# Reshaping a minibinder for 2-C-methyl-D-erythritol 4-phosphate cytidylyltransferase

The target was 2-C-methyl-D-erythritol 4-phosphate cytidylyltransferase from Candidatus Cloacimonadota.

Target sequence: MTTAIVTAAGSGSRMGGNVRKQWLRLGGIPILIHTLQKFFNSAHVDNIIVTAPEEELGYCEELIREYFEDSVKPWLVVCGGIERQDSVFCALQNCPTETEFVLIHDAVRPFITEDLIEELLKIVQKDKAVIPVARLKNTIKSIKGDYIEQTIPRHNLVQVFTPQVFAYRLILAAYERAYQEGYVSTDDSALVEHNGGKVRYKFCSDLNLKITDEVDLFFARQILDNNLI

Starting binder: SRERRRRRAVRELLRILRRNGVDRFHRLVLIRLFRRLLRSRNRRERERRRRRFMRIVRKAGKGNDDLEREVRRFLARLFRR

A model of the two together, with the target as the first chain:
């Protein structure tokens, strides 16, 4: 049994207006709903948990109901925490008892494919932790003060996307340890690494962008309008 | 009042779910669906919502019919009087 966790609580920055990014519309449909469609349509996802800001729980729930009222997949909206890590931990604690695998995904990545979801879930059966990645295209350098410190060799480096997929007990234990120790990171797989686990990778399309600013939104519109996914 | 009766019905359902060992995810999903079922505008809408509610009840009681039977009896009392 597989539960998808979609994080919509930490994407609260406004983009050119009073509307949080996950509520902005592409082709008349909210970004969150584009993203959720992939999980509602997947034969490999049994349950869905969405994290939302406390002040928008009712709005989020009504929005999901509007588009997915007839779905047989059970879903739940939970209140997110202060940070992304807090929101994910809350969702993990609300997973149904039979959950064996979890996908953790950014609400503002609407262009994942059902094939990618299936591939990640196949890999996680054996490897217990898998994340989608892409190669770095630009030279990476460290900085110190106002100056370049050094060039970081990039041949063994990747950039990280979502969904990040784990055996439930593995990721739950990693989160519990992180909270006990006060460990904080930017993605879920780092907590598994910190807990001593191995994380496998899977290359994915760069079209799996996170919509963070107006440039991203422009590209998202082009992807949608030109049927690139 | 109608709202007071609805709150009592929700508390009764929660008691049934808890004593049958239903996990928190399914309890919260079922309470949401039940609240909508109680606010159905007509018989057709109520029956559609009842069917969806019962599908989730069956999922929540996986491998055990006791939950489904108890919930069916509860709904029969509630909507029959």
């Amino acid at each position: 049994m597989t539960t998808a966790i979609v994080t919509a609580a930490g994407s609260g920055s406004r983009m050119g207006g009073n509307v949080r990014k996950q509520w902005l519309r592409l082709g008349g449909i909210p970004i969150l709903i584009h993203t959720l469609q992939k999980f509602f349509n997947s034969a490999h996802v049994d349950n869905i948990i969405v994290t939302a800001p406390e002040e928008e729980l009712g709005y989020c729930e009504e929005l999901i109901r509007e588009y997915f009222e007839d779905s047989v997949k059970p879903w739940l909206v939970v209140c997110g925490g202060i940070e992304r890590q807090d929101s994910v931990f809350c969702a993990l604690q609300n997973c149904p008892t039979e959950t064996e695998f979890v996908l953790i995904h950014d609400a503002v990545r609407p262009f994942i494919t059902e094939d990618l979801i299936e591939e990640l879930l196949k890999i996680v059966q054996k490897d217990k932790a898998v994340i989608p990645v892409a190669r770095l295209k630009n030279t990476i350098k460290s900085i110190k003060g106002d100056y370049i410190e050094q060039t970081i060799p990039r041949h063994n480096l990747v950039q990280v996307f979502t969904p990040q997929v784990f055996a439930y007990r593995l990721i739950l234990a990693a989160y519990e340890r992180a909270y006990q120790e006060g460990y904080v990171s930017t993605d879920d797989s780092a907590l598994v690494e910190h807990n001593g686990g191995k994380v496998r990778y899977k290359f994915c399309s760069d079209l799996n962008l996170k919509i963070t600013d107006e440039v991203d939104l422009f590209f998202a519109r082009q992807i949608l309008d030109n049927n690139l996914i | 009042s109608r709202e007071r009766r609805r709150r009592r019905a929700v508390r009764e359902l929660l008691r049934i779910l808890r004593r049958n060992g239903v996990d928190r995810f399914h309890r919260l999903v079922l309470i949401r669906l039940f609240r909508r079922l109680l606010r159905s505008r007509n018989r057709r809408e109520r029956e559609r919502r009842r069917r969806r509610f019962m599908r989730i009840v069956r999922k929540a009681g996986k491998g055990n019919d006791d939950l489904e039977r108890e919930v069916r009896r509860f709904l029969a009392r509630l909507f029959r009087r």

All structures and binding outcomes here were predicted by computation, and none was measured.

## Helix 2 and the loop before it

For the binder swaps p.Phe25Leu, p.His26Met and p.Arg52Asn, the predicted verdict against the starting design was strongly unfavorable. Binder Phe25, in helix 2, had nestled among target Asn47, Ile49, Pro74, Leu76 and Pro96. His26 had grazed target Pro96, and Arg52, in helix 3, had hydrogen-bonded to the backbone of target Glu69. Leucine may have underfilled the largely nonpolar Phe25 pocket, but the variant could not be placed reliably.

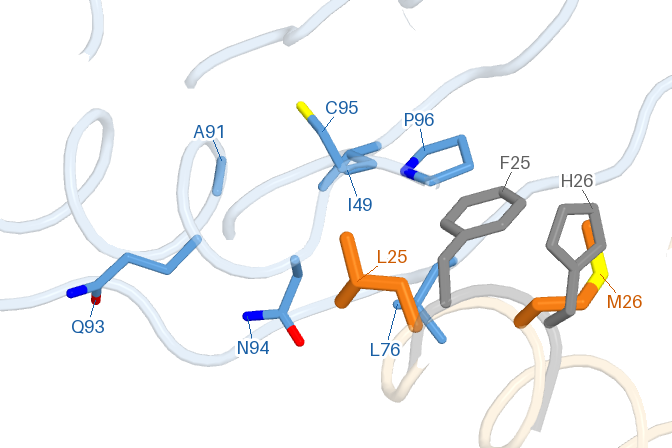
Binder p.Phe25Leu and p.His26Met laid onto the earlier pose, with old side chains gray, new ones orange, and target residues, including Ile49, Leu76 and Pro96, blue. Here and below, any dashes link polar atoms that lie close in one sampled model; the text goes by what most predictions agree on, which may be fewer bonds.

The variant bearing p.Arg24Thr, p.Phe25His and p.Arg32Tyr was predicted to engage far less tightly than the starting design. Binder Arg24 had hydrogen-bonded to target Asn94, while Arg32 had formed a salt bridge with target Glu61 and a hydrogen bond to the Trp75 backbone. No dependable pose emerged, perhaps partly because histidine was too polar for the pocket.

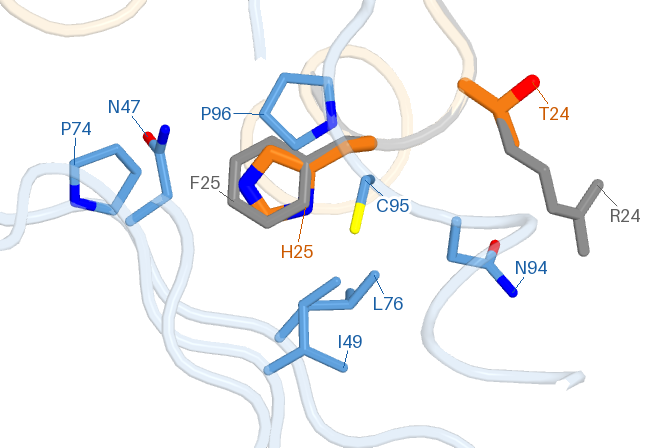
Binder p.Phe25His and p.Arg24Thr laid onto the earlier pose, near target Ile49, Leu76 and Asn94.

Computation for p.Arg24Tyr with p.Leu28Ala gave much weaker binding. These swaps removed the arginine that reached target Asn94 and shortened the side chain resting on target Leu76. Either could have mattered, but the new arrangement was too uncertain to tell.

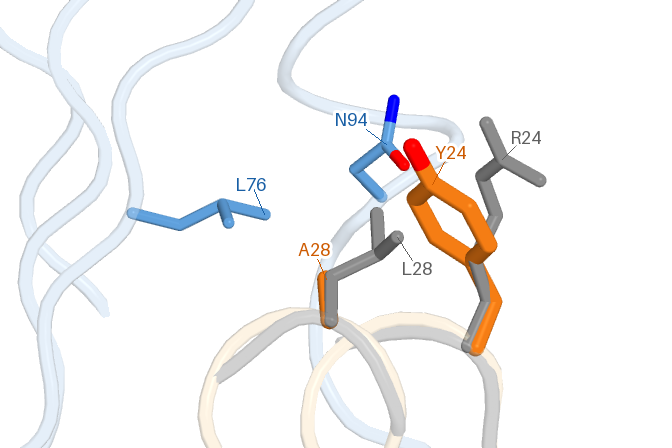
Binder p.Arg24Tyr and p.Leu28Ala laid onto the earlier pose, beside target Leu76 and Asn94.

Relative to the starting design, p.Asp23Leu, p.Arg24Asn and p.Arg36Glu made a far poorer predicted binder. Asp23, in a binder loop, had hydrogen-bonded to the backbone and side chain of target Thr97, which a leucine side chain cannot do. Binder Arg36 had paired with target Glu69, which glutamate might repel. Without a trustworthy pose, both explanations remained guesses.

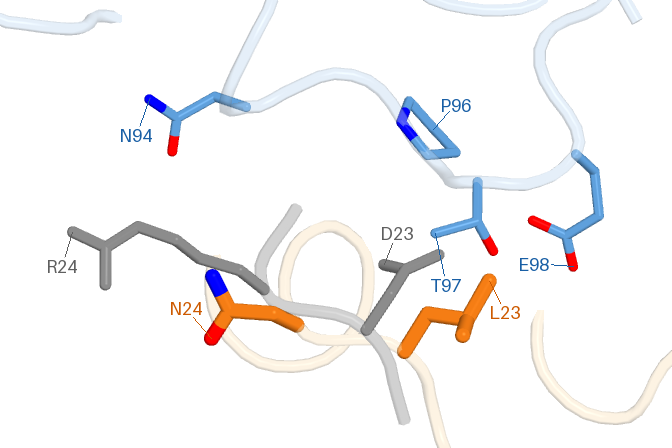
Binder p.Asp23Leu and p.Arg24Asn near target Asn94, Pro96 and Thr97.

## Around target Arg65 and Leu76

With p.Leu28Gln and p.Arg36His, the variant was predicted to bind about as well as the starting design, which was retained. Binder Gln28 still lay against target Leu76 and added a hydrogen bond to target Asn94. His36 stayed against target Arg65, shedding both arginine's like-charge encounter there and its salt bridge to target Glu69. Gains and losses may have cancelled.

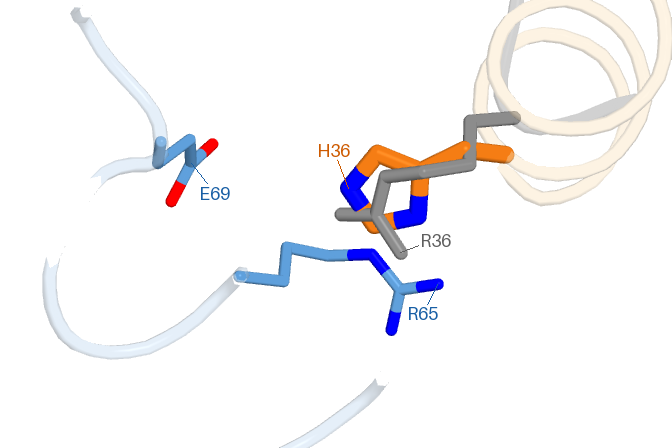
Binder p.Arg36His beside target Arg65 and Glu69.

When the binder took on p.His26Tyr, p.Arg32Asn and p.Arg36His, its predicted engagement was enhanced, making this the best design so far. Tyr26 settled against target Pro74, plausibly helping because aromatic rings pack well on proline. His36 again avoided the like-charge pairing with target Arg65. Asn32 only brushed the target, so the old salt bridge to target Glu61 was apparently dispensable. All three swaps were carried forward, their separate contributions unknown.

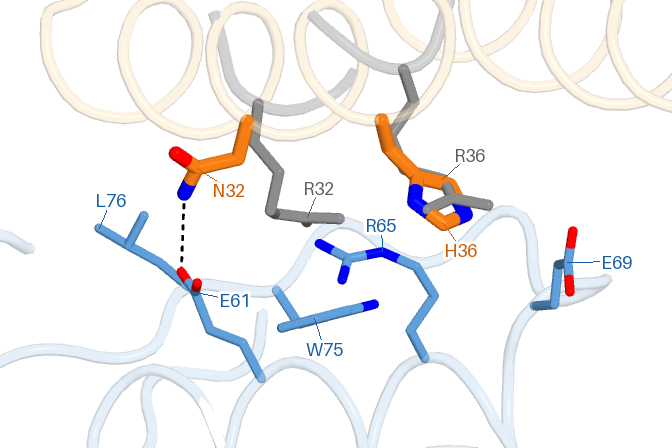
Binder p.Arg32Asn and p.Arg36His near target Glu61, Arg65, Glu69 and Trp75.

For p.Asp23Glu, p.Tyr26Ile and p.His36Asn, the computed verdict against the best design so far was strongly unfavorable. Binder Glu23 kept the hydrogen bonds to target Thr97, and Asn36 still met target Arg65. Ile26, however, lost hold of target Pro74, a possible cause, and contacts with target Val72 and Glu98 lapsed elsewhere.

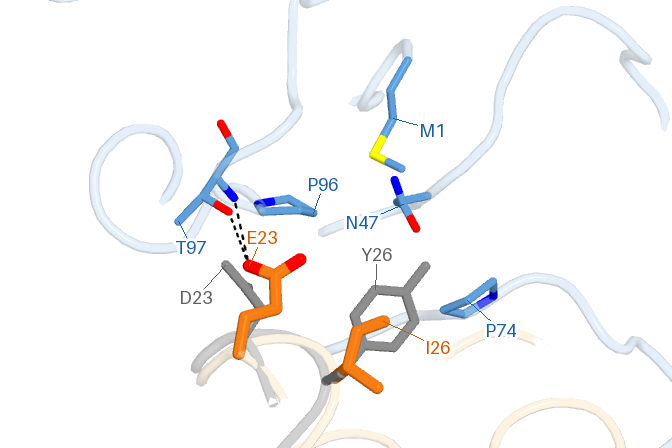
Binder p.Asp23Glu and p.Tyr26Ile near target Pro74, Pro96 and Thr97.

The variant bearing p.Leu28Glu, p.Val29Leu and p.Arg48Ala was modelled as engaging far less tightly than the best design so far. Binder Glu28 stayed on target Leu76, but Leu29 touched only target Pro74, whereas valine had spanned both. Ala48 gave up a salt bridge to target Glu69. Poorer packing and lost charge pairing may both have contributed.

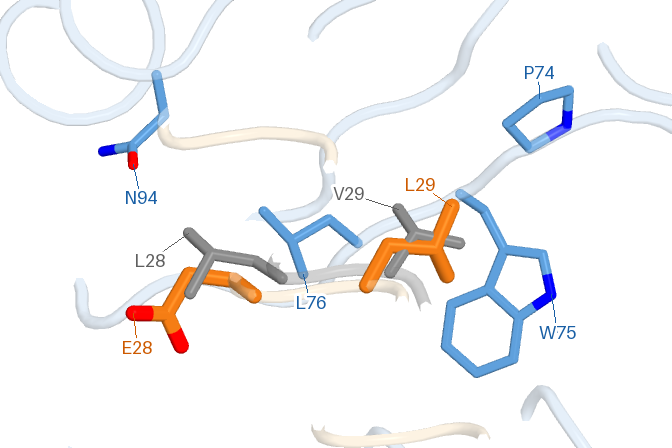
Binder p.Val29Leu and p.Leu28Glu beside target Pro74 and Leu76.

## The target's Glu69–Pro74 loop and the neighboring pocket

Computation for p.Arg24Asp with p.Arg52Tyr gave much weaker binding. Binder Asp24 no longer reached target Asn94. Tyr52 shifted along the target loop, keeping a backbone hydrogen bond to Ser71 but exchanging Glu69 for Val72 and Lys73. The new contacts apparently did not repay the losses.

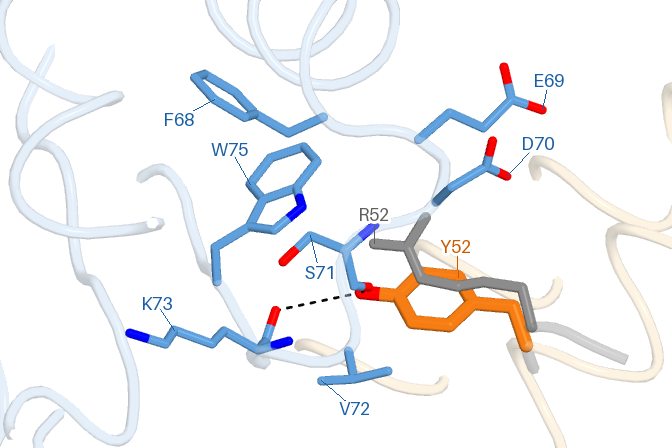
Binder p.Arg52Tyr beside target Glu69, Ser71, Val72 and Lys73.

Relative to the best design so far, p.Phe25Trp, p.Leu28Ile and p.Lys59Pro made a far poorer predicted binder, with no reliable placement. Binder Lys59 had lain across target Val72 and Pro74. Proline could have disturbed helix 3, tryptophan could have crowded the pocket, and isoleucine might have fitted target Leu76 differently.

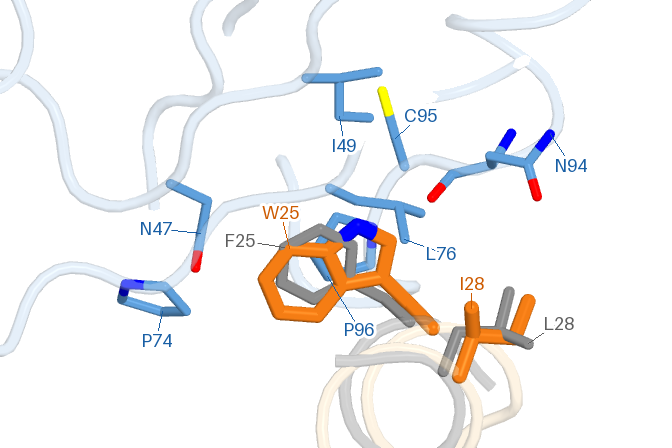
Binder p.Phe25Trp and p.Leu28Ile near target Ile49, Leu76 and Pro96.

With p.Phe25Met, p.Val29Ile and p.Lys59Glu, the variant was expected to bind much more loosely. All three original binder residues had touched target Pro74. Flexible methionine may have been a poor substitute for a flat ring, although the pose was too doubtful to show this.

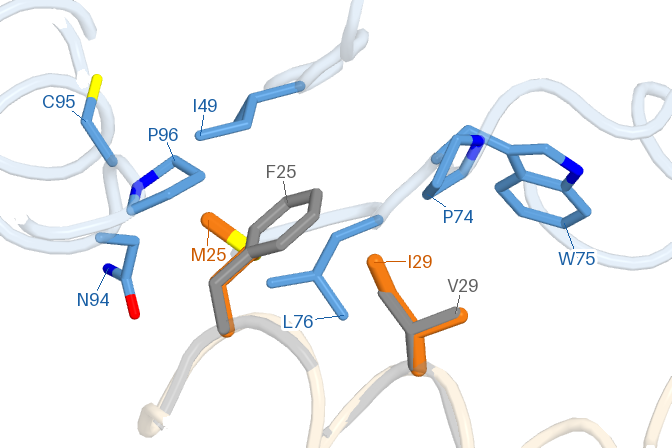
Binder p.Phe25Met and p.Val29Ile laid onto the earlier pose, near target Ile49, Pro74 and Leu76.

When the binder took on p.Asn32Tyr and p.His36Asp, its predicted engagement was severely impaired. The new contacts did not explain this: Tyr32 hydrogen-bonded to target Arg65 and leaned on target Trp75, while Asp36 formed a salt bridge with that same arginine. Elsewhere, binder Tyr26 left target Pro74 and binder Ile56 left target Val72, so local gains may have cost the wider fit.

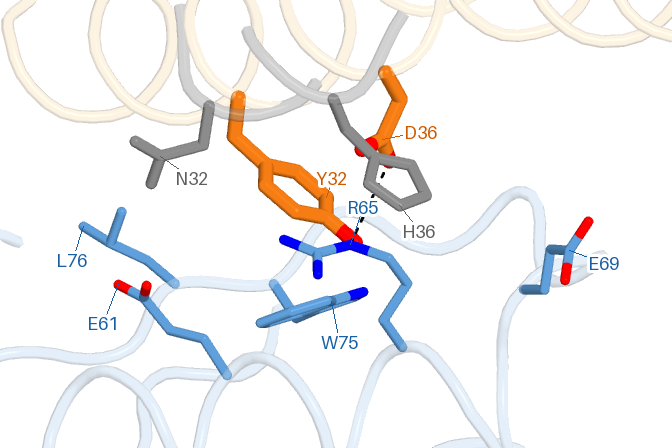
Binder p.Asn32Tyr and p.His36Asp near target Arg65, Glu69 and Trp75.

For p.Phe25His, p.Arg52Lys and p.Lys62Gln, the predicted verdict was strongly unfavorable, and no convincing complex emerged. Lys62, in a binder loop, had formed a salt bridge with target Glu98, which neutral glutamine could not reproduce. Histidine in the Phe25 pocket was again a suspect.

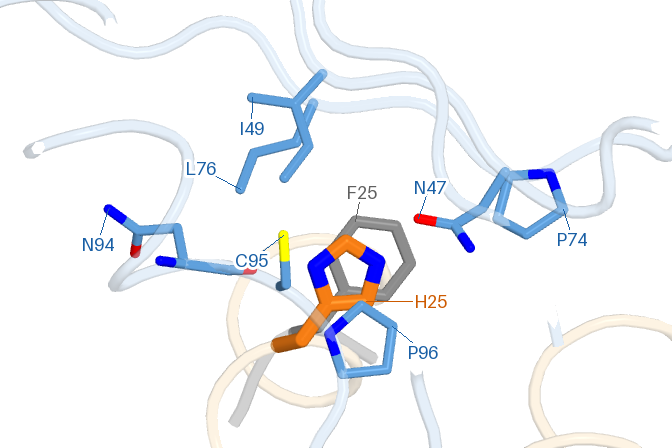
Binder p.Phe25His among target Asn47, Ile49, Pro74, Leu76 and Pro96.

The variant bearing p.Phe25Leu, p.Val29Trp and p.Asn32Arg was predicted to engage far less tightly than the best design so far. Its position was unresolved, but tryptophan may have been too bulky where binder Val29 had met target Pro74 and Leu76. As with every earlier replacement of binder Phe25, companion swaps prevented assigning blame.

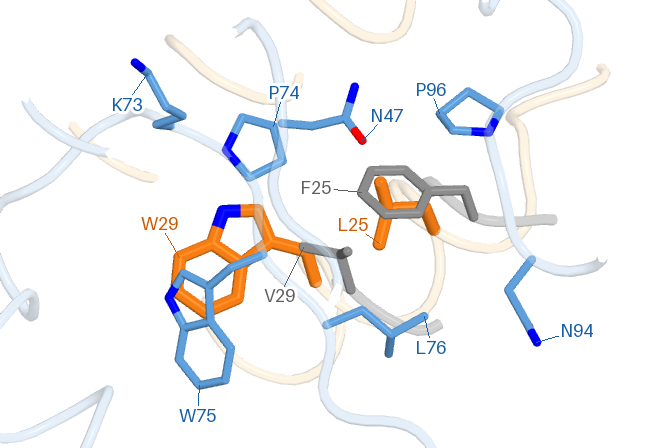
Binder p.Phe25Leu and p.Val29Trp near target Pro74, Trp75 and Leu76.

## The polar edges of the interface

Computation for p.Asp23Ala, p.Arg52His and p.Lys62Val gave much weaker binding. Binder Ala23 lost the hydrogen bonds to target Thr97, and Val62 lost the salt bridge to target Glu98. His52 held the target backbone at Ser71 but no longer at Glu69. Together, these polar contacts probably mattered.

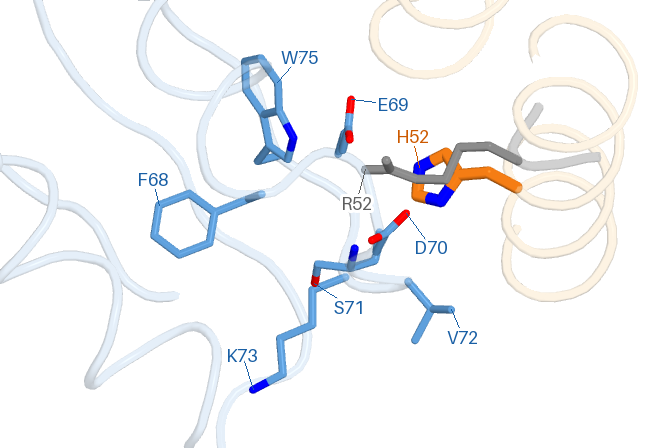
Binder p.Arg52His beside target Glu69 and Ser71.

Relative to the best design so far, p.Leu33Glu and p.Asp66Arg made a better predicted binder, and both were carried forward. Leu33, in helix 2, had made no lasting contact, whereas Glu33 formed a salt bridge with target Arg65. Position 66, in helix 4, had no stable target contact before or after. The bridge was the visible explanation, though an indirect effect of binder Arg66 remained possible.

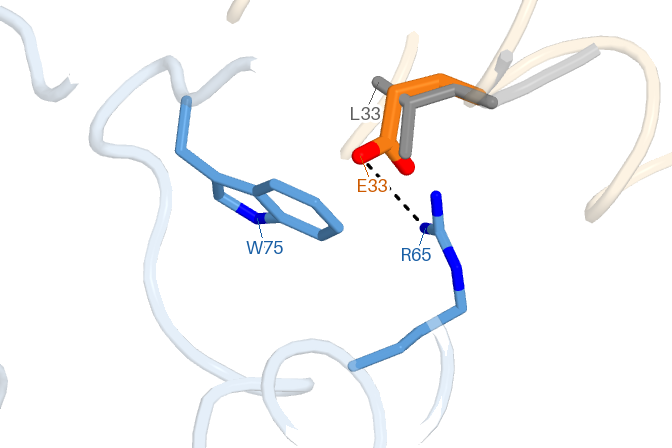
Binder p.Leu33Glu beside target Arg65 and Trp75.

With p.Leu28Gln, p.Arg52Lys and p.Arg55Val, the variant was predicted to bind more tightly and became the best design so far. Binder Gln28 and Val55 preserved packing on target Leu76 and Val72, respectively. Lys52 remained near the like charge of target Arg65, but added a backbone hydrogen bond to target Glu69 and packing against Ser71 and Val72. That closer fit may have helped, even as binder Arg24 lost its bond to target Asn94.

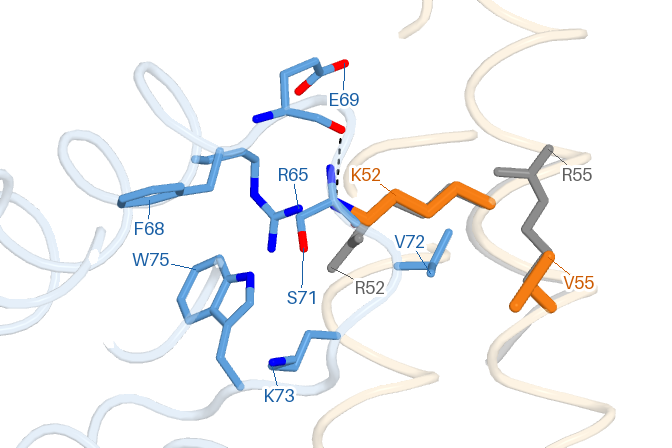
Binder p.Arg52Lys and p.Arg55Val near target Arg65, Glu69, Ser71 and Val72.

When the binder took on p.Tyr26Phe and p.Glu33Ala, its predicted engagement was roughly preserved, and neither swap was kept. Phe26 touched target Pro96 as well as Pro74. Ala33 lost the bridge to target Arg65, while binder Arg48 gained one to target Glu69. Either these changes offset each other, or the Glu33 bridge and tyrosine hydroxyl had contributed little.

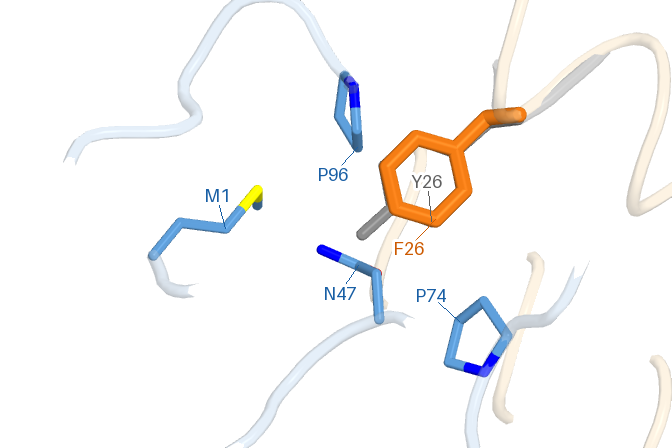
Binder p.Tyr26Phe beside target Pro74 and Pro96.

## The whole interface

The overall best design carried p.His26Tyr, p.Leu28Gln, p.Arg32Asn, p.Leu33Glu, p.Arg36His, p.Arg52Lys, p.Arg55Val and p.Asp66Arg. It had a confidently modelled interface and was predicted to bind far better than the starting design.

Final binder: SRERRRRRAVRELLRILRRNGVDRFYRQVLINEFRHLLRSRNRRERERRRRKFMVIVRKAGKGNDRLEREVRRFLARLFRR

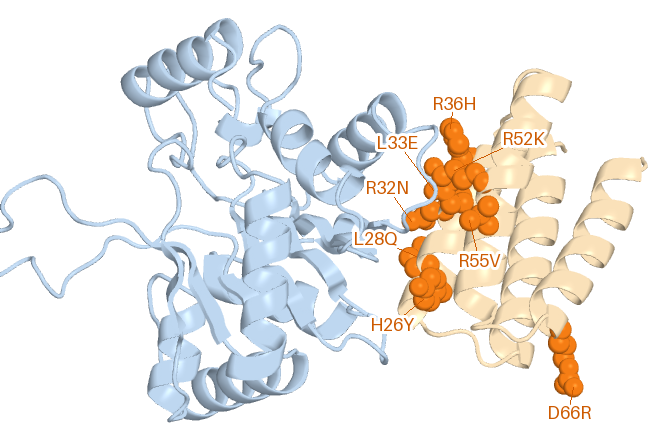
The final complex, with the target pale blue, the binder pale orange and side chains that differ from the start as orange spheres.

The predictions favored a nonpolar center on the binder: Phe25 in the pocket lined by target Ile49, Pro74, Leu76 and Pro96, tyrosine or phenylalanine at 26, and compact Val29. Binder position 28 accepted leucine or glutamine against target Leu76.

Around that center, they favored binder Asp23 at target Thr97, Lys62 at target Glu98, and Lys52, Val55 and Lys59 along the target's Glu69–Pro74 loop. Near target Arg65, they favored binder His36 and, less certainly, Glu33.

They argued against replacing binder Phe25 or Arg24, enlarging Val29, stripping the polar edge contacts, or gaining bonds to target Arg65 at the expense of packing on target Pro74. Because every variant combined swaps, each of these preferences remained an inference.